Designing a minibinder against a family 2 glycosyl transferase

Target, a bacterial family 2 glycosyl transferase: MFQGHTISVVLPAYNEEDGLPITLRDMPGCVDEVIVVDNNSKDRTAEVARAFGAMVVTEYTQGYGAAYKAGFRAATGDIIVTMDADGTYPRTFIPVLLDVMLDEGLDFVSCDRTGHKKETSSALRLFGNWVLNQAMMILFLIRLRDSQSGMWVFRRALLEHMDLSSDGMALSEEIKIEAFTRPGVNARELPIYYRPRVGESKLNLWHDGFYNLWFLVQKRFRGLLNPQPAVHLPRLVGKAAAAPVEREIA

Starting binder: QPPRPLTPDEEARVEAARQRYKAANAMVIKYWEAGDKEMSNRYMDIFLRRLDAWRDLKRRLQQ

Here is the predicted structure of the unmutated complex.
Amino acid sequence: MFQGHTISVVLPAYNEEDGLPITLRDMPGCVDEVIVVDNNSKDRTAEVARAFGAMVVTEYTQGYGAAYKAGFRAATGDIIVTMDADGTYPRTFIPVLLDVMLDEGLDFVSCDRTGHKKETSSALRLFGNWVLNQAMMILFLIRLRDSQSGMWVFRRALLEHMDLSSDGMALSEEIKIEAFTRPGVNARELPIYYRPRVGESKLNLWHDGFYNLWFLVQKRFRGLLNPQPAVHLPRLVGKAAAAPVEREIA
Amino acid sequence: QPPRPLTPDEEARVEAARQRYKAANAMVIKYWEAGDKEMSNRYMDIFLRRLDAWRDLKRRLQQ
């Protein structure tokens, strides 16, 4: 619990039996539930997740987006935090991001991975990310440094107002489009310290990049046909649900 | 077993450490917004050290 709000962490996982112990070991004490979405893994992913005390949801539809949406349906916390189950995203940033979220009255936070000095991404990956960021700006007037980040912190109540159609990798773009273009939603990008895997493969970057770009075009035209109304959520405020939490903030 | 409650003096020390990492993070964000990657990264190093110090302090006091 953080300032009177319950926190759900949602982790999509496919064949992450090795990455899950790293991700789950040092989860911050403010986290109330951890949901691992087993995307029909072939290894011991679900078993390892349960051994670390996570709630396991099995999603048989393959895809990054399908896994996240299954996790969102299972989440009960007031605030959802997302990250990949591979140990690359900084769990220690959860209370830091929550502090900024509540101090500024944010409804949605997207994390920028590209700001840390130990960048090891290939030039091709950096160029692909730049192209997708430009497409986001041109099509949706969204200025993001990292439109592909998988670390988000947002109010679960937003899900009732979002149109999340992608079952694939494009969900990362789609949720940001929904949050940053929706009237009444206070959304912001914040920097994090991100450590990508050493020697990460670039397999299928062209194929995935093209489909993500095509998805943006399709999403833009659907938005023209189906305009969404403004969202009106009460601003999150810190609560004295527990005296030690309240004193930590003041 | 649940962590023991902190004393008021211990809570003040934890809060002071928290304010130190928050101040550094504000500078990270400031230079990140300005596009000054070098200064943002320098403050990120400071922030990470202060965040670790805050976590270590909480862990020691709750033993």

Every structure and binding outcome described here is predicted by computation, not measured.

1. Problem: Binder L48, in helix 2, rests against target F93 and Y193. What is the net effect on binding of the replacement L48->W? Solution: A predicted net loss, so the starting design remains the running best. Tryptophan keeps both partners and adds target P90 and T92, but the binder shifts, separating its N41 from target H116 and its L51 from target V96. The large ring probably fits only at the expense of other contacts.

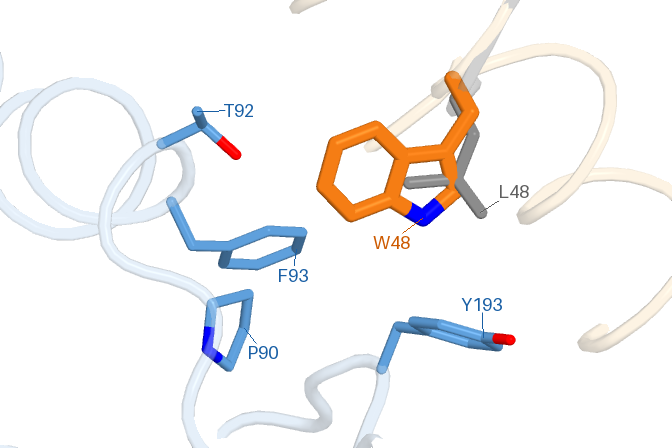
L48->W beside target P90, T92, F93 and Y193, with the old side chain gray, the new one orange and target residues blue. Dashes in these pictures mark polar contacts in a single prediction; some don't hold up in repeat predictions, and the text doesn't count them.

2. Problem: Binder I29, in helix 1, lies against target P191. The claim is that I29->L makes a better binder. Agree or disagree? Solution: Disagree; it is predicted to bind worse, and I29 stays. Leucine touches target L190 as well as P191, so the contacts alone do not explain the loss.

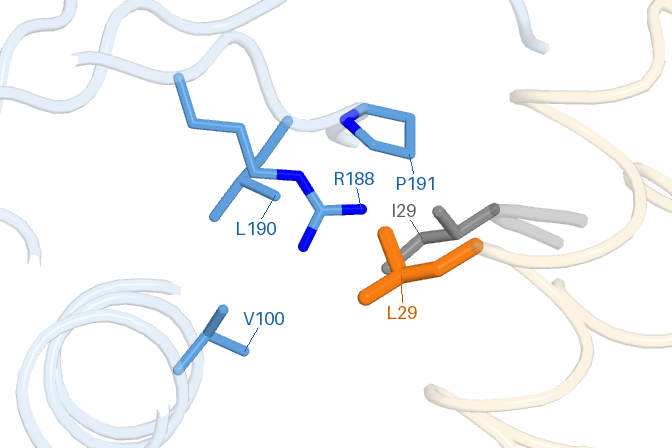
I29->L with target V100, R188, L190 and P191.

3. Problem: Binder N41, in helix 2, sits against target H116. Is it correct to say that N41->Y outperforms the running best? Solution: No; it is predicted to underperform by a wide margin and is dropped. The variant cannot be placed reliably on the target. Tyrosine may be a poor match for the loop around target H116, where a small polar amide fits.

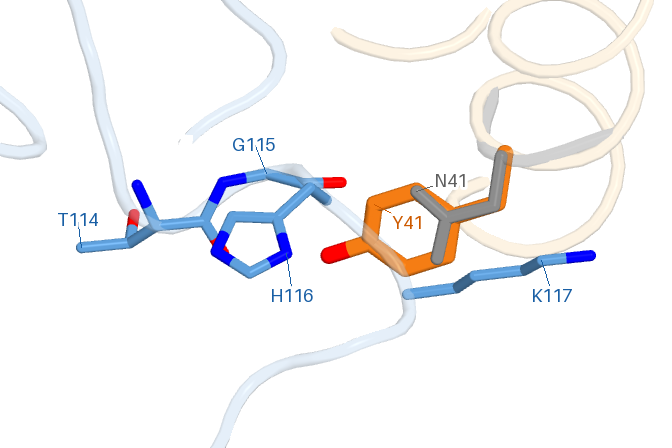
N41->Y, overlaid on the earlier pose, with target T114, G115, H116 and K117.

4. Problem: Binder I29 offers a nonpolar surface to target P191. Could I29->Q boost affinity? Solution: No, predicted binding stays about level, and isoleucine is retained. Glutamine lies along target L190 and P191 and hydrogen-bonds to target R188. The new bond may just offset the cost of putting a polar group beside nonpolar residues.

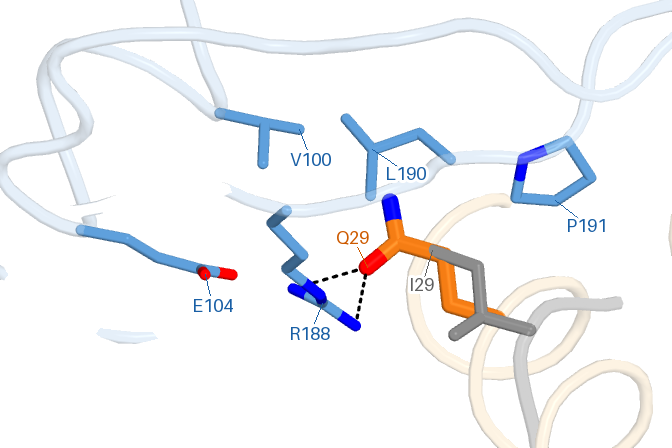
I29->Q with target V100, E104, R188, L190 and P191.

5. Problem: Binder K37, in helix 2, only grazes target loop residues T114 and G115. How would you characterise the impact of K37->S on the bound state? Solution: The modelled bound state is strongly destabilised, so K37 stays. No dependable binding arrangement emerges. Lysine's faint contacts do not explain so large an effect, though its charge or its greater tendency to form a helix may matter.

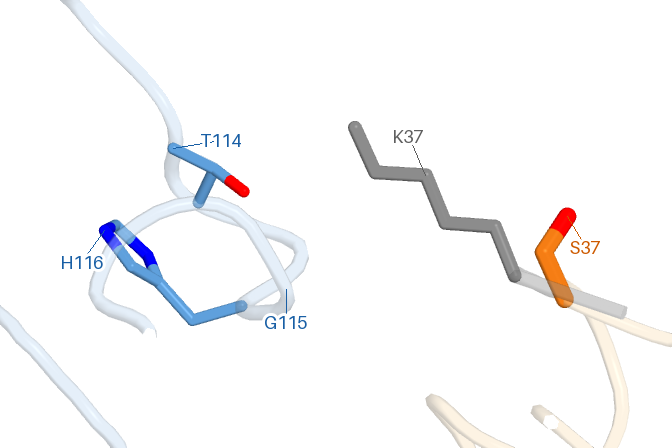
K37->S, overlaid on the earlier pose, with target T114, G115 and H116.

6. Problem: Binder Y21, in helix 1, lightly brushes V96 and D99 on a target helix. What is the net effect of Y21->R? Solution: A large net loss in predicted binding, and the replacement is discarded. Arginine could in principle pair with target D99, yet the binder's placement becomes uncertain. The aromatic ring may cover target V96 in a way that a flexible, charged chain cannot.

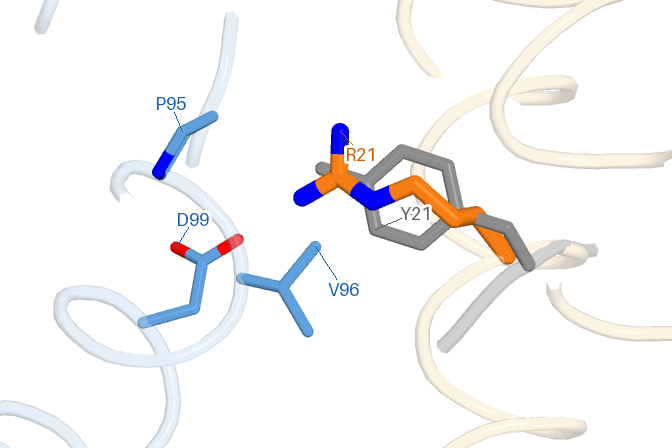
Y21->R, overlaid on the earlier pose, with target P95, V96 and D99.

7. Problem: Binder N41 meets target H116 with a short polar side chain. The claim is that N41->V improves on the running best. Agree or disagree? Solution: Disagree; it is predicted to bind far worse, and N41 stays. The modelled complex is too uncertain to assign contacts. Valine's side chain cannot hydrogen-bond and branches close to the helix backbone, and either feature could contribute.

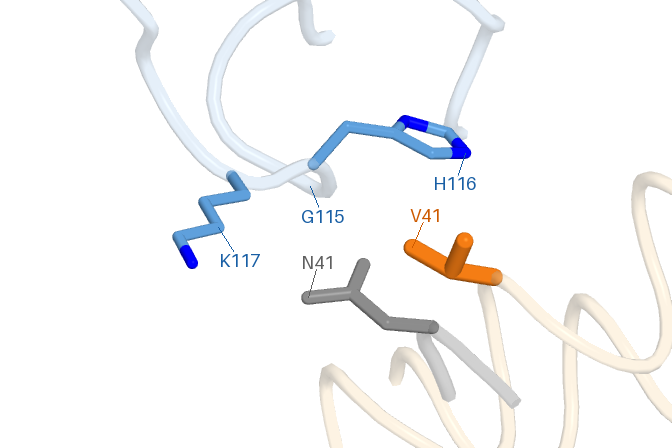
N41->V with target G115, H116 and K117.

8. Problem: Binder E11, in helix 1, has no lasting contact with the target. Is it correct to say that E11->I outperforms the running best? Solution: Yes; it is predicted to bind better and becomes the running best. Isoleucine has no consistent target partner either, but binder N41 gains a hydrogen bond to target H116. Local contacts do not explain the gain, which may arise indirectly from how the binder's helices settle.

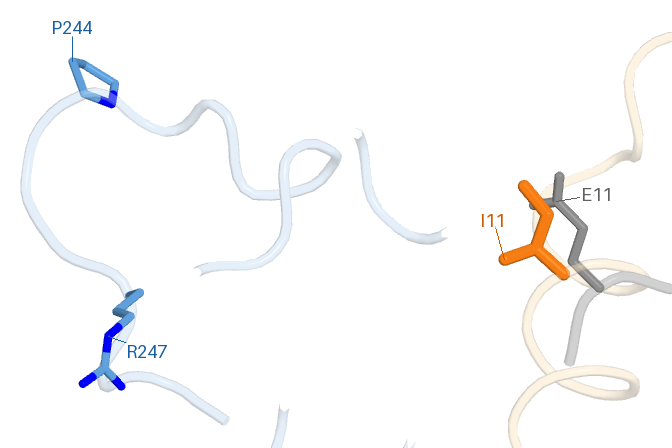
E11->I with target P244 and R247.

9. Problem: In the running best, which now carries I11, binder I29 touches both L190 and P191 of the target. Could I29->L boost affinity in this setting? Solution: No, it is expected to reduce binding sharply, so I29 remains. Leucine keeps both partners, but binder W32 loses its contact with target L190. Leucine has now fared worse in two backgrounds, suggesting that its branching suits this target strand less well than isoleucine's.

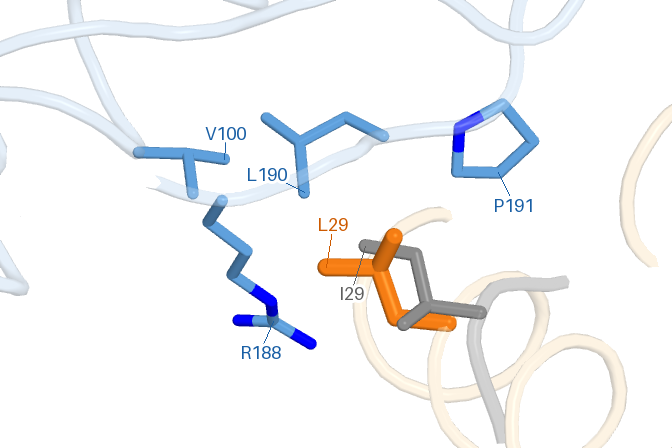
I29->L in the I11 binder, with target V100, R188, L190 and P191.

10. Problem: Binder L48 nestles against the rings of target F93 and Y193. How does L48->F affect the bound state? Solution: The computed bound state is greatly destabilised, and leucine is kept. Phenylalanine meets the same two rings, but the binder moves. Its N25 gains contact with target V96, while its L51 loses that contact and its N41 loses the hydrogen bond to target H116. As with tryptophan, an aromatic ring here seems to push the binder out of position.

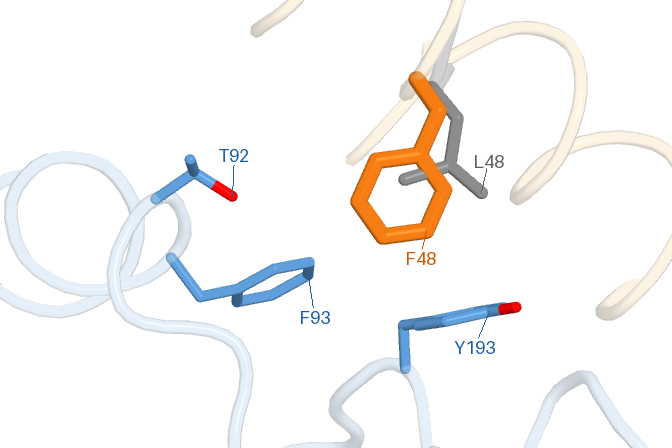
L48->F with target T92, F93 and Y193.

11. Problem: Binder N41 both touches and hydrogen-bonds to target H116. What is the net effect of N41->E? Solution: A predicted net loss, leaving the running best unchanged. Glutamate only skims target G115 and H116, and the hydrogen bond is gone. The longer, charged side chain apparently cannot reproduce asparagine's fit against this loop.

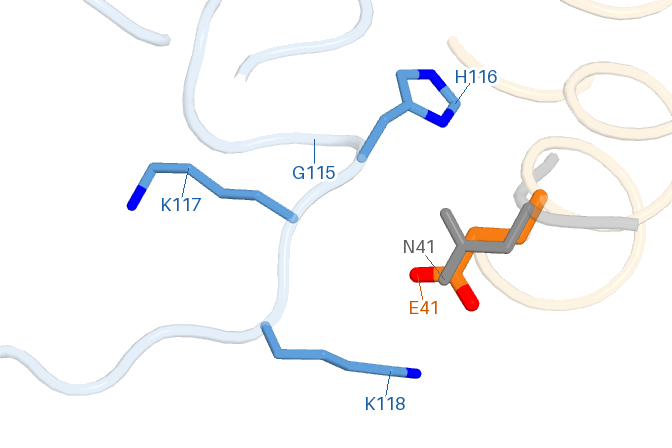
N41->E with target G115, H116, K117 and K118.

12. Problem: Binder R18, in helix 1, forms a salt bridge with target D99. The claim is that R18->K gives a better binder. Agree or disagree? Solution: Disagree; predicted binding is about equal, and R18 is retained. Lysine preserves the salt bridge, although binder I29 loses touch with target L190 and binder N41 no longer hydrogen-bonds to target H116. Positive charge appears to matter more here than which residue supplies it.

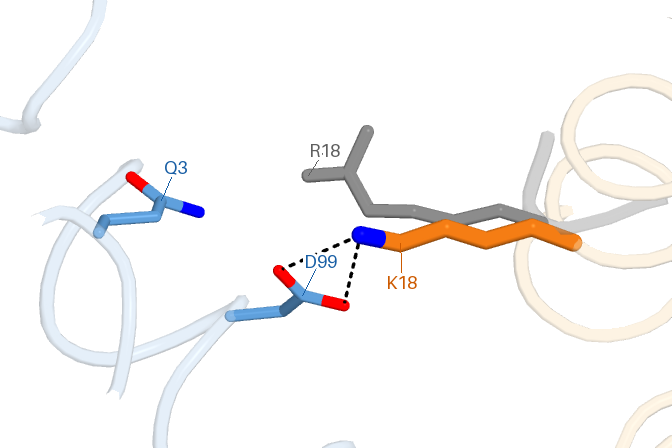
R18->K with target Q3 and D99.

13. Problem: Binder E33, in helix 1, makes a salt bridge with target R188 and a backbone hydrogen bond with target R145. Is it correct to say that E33->L outperforms the running best? Solution: No; it falls far short in the prediction and is set aside. No trustworthy position on the target is found. The likely cause is that leucine puts a nonpolar group where a negative charge complemented two arginines.

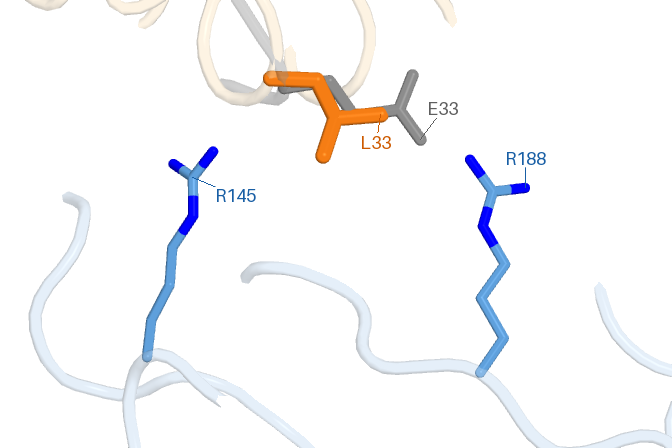
E33->L, overlaid on the earlier pose, with target R145 and R188.

14. Problem: Binder N41 leans on target H116 and shares a hydrogen bond with it. Could N41->H boost affinity? Solution: No, it is expected to reduce binding, and asparagine stays. Histidine still touches target H116, but hydrogen-bonds to the backbone of target G115 instead, and the binder shifts. Together with tyrosine, valine and glutamate, this suggests that the site favors asparagine's particular size and geometry, and that polarity alone is insufficient.

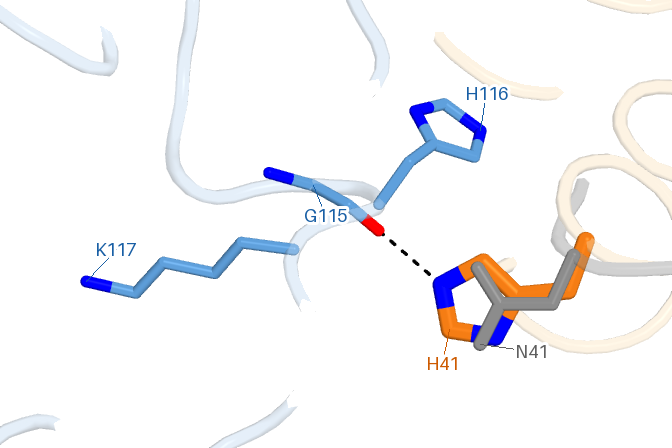
N41->H with target G115, H116 and K117.

15. Problem: Binder N25, in helix 1, scarcely reaches target V96 and V100. How would you characterise the impact of N25->Y on the bound state? Solution: The modelled bound state is stabilised, and this variant becomes the running best. Tyrosine presses against target F93, V96, V100 and P191 and hydrogen-bonds to the backbone of P191. Its ring probably fills a nonpolar space that asparagine left open, while its hydroxyl finds a polar partner.

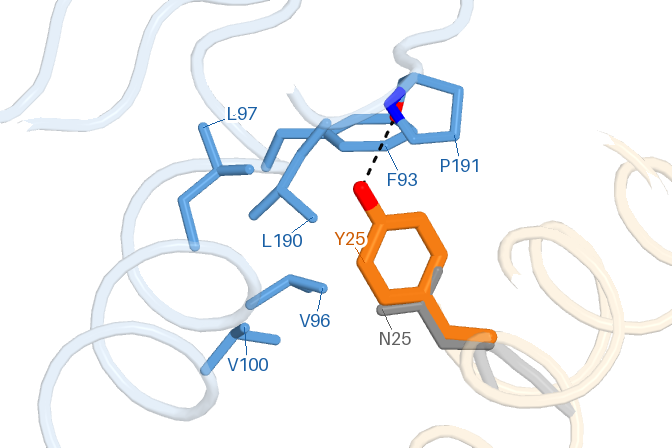
N25->Y with target F93, V96, L97, V100, L190 and P191.

16. Problem: Binder R50, in helix 2, makes no persistent contact with the target. What is the net effect of R50->Y? Solution: Essentially no net effect is predicted, so R50 stays. Tyrosine also finds no regular partner, which is consistent with a position outside the interface.

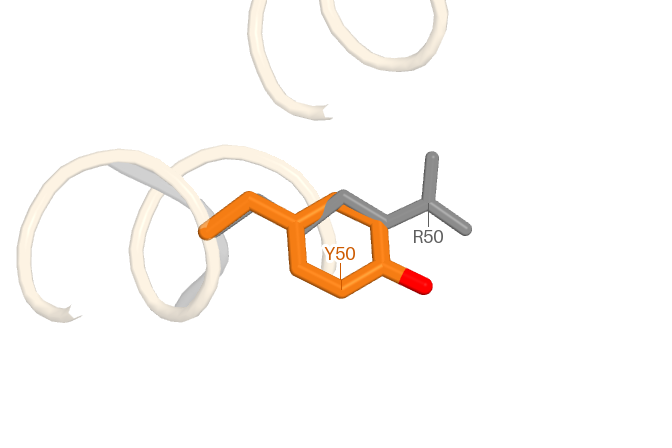
R50->Y, with no target residue near enough to be drawn.

The best design overall carries E11->I and N25->Y. It is predicted to bind far better than the starting design, and its interface is modelled with confidence.

Final binder: QPPRPLTPDEIARVEAARQRYKAAYAMVIKYWEAGDKEMSNRYMDIFLRRLDAWRDLKRRLQQ

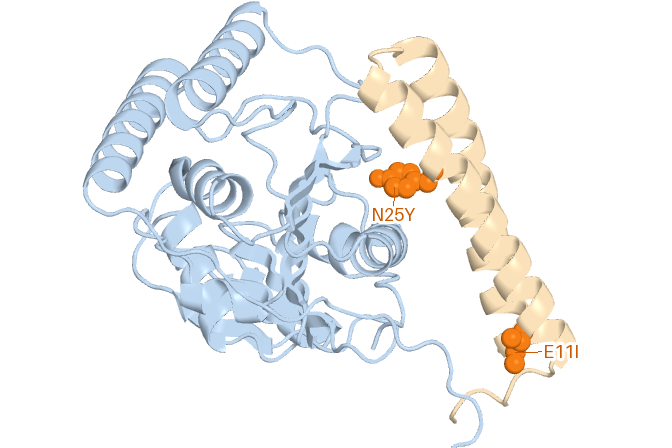
The final complex, with the target pale blue, the binder pale orange and the side chains from E11->I and N25->Y as orange spheres.

The predictions favor a binder that covers the target's nonpolar surface around F93, V96, P191 and Y193 with closely fitting side chains. On binder helix 1, this means aromatic residues at Y21, Y25 and W32, which combine packing with hydrogen bonds to target D99, the P191 backbone and D112, respectively. Binder position 29 takes isoleucine or, about equally well, glutamine. On helix 2, the nonpolar M44, F47, L48 and L51 complete the cover. Isoleucine is also favored over glutamate at binder position 11, for reasons the contacts leave unclear.

Around this core, the predictions favor matched polar partners: a positive charge at binder position 18 for target D99, an acidic E33 for target R188, and the small amide of N41 for target H116. Binder K22 also pairs with target D103, though no step tests it.

The predictions argue against tryptophan or phenylalanine at binder position 48, leucine at 29 or 33, and every replacement tried at 41. They also strongly disfavor Y21->R and K37->S, so a residue with light contacts is not necessarily free to change. Added bulk appears to help where it fills open space, and to hurt where it displaces the rest of the interface.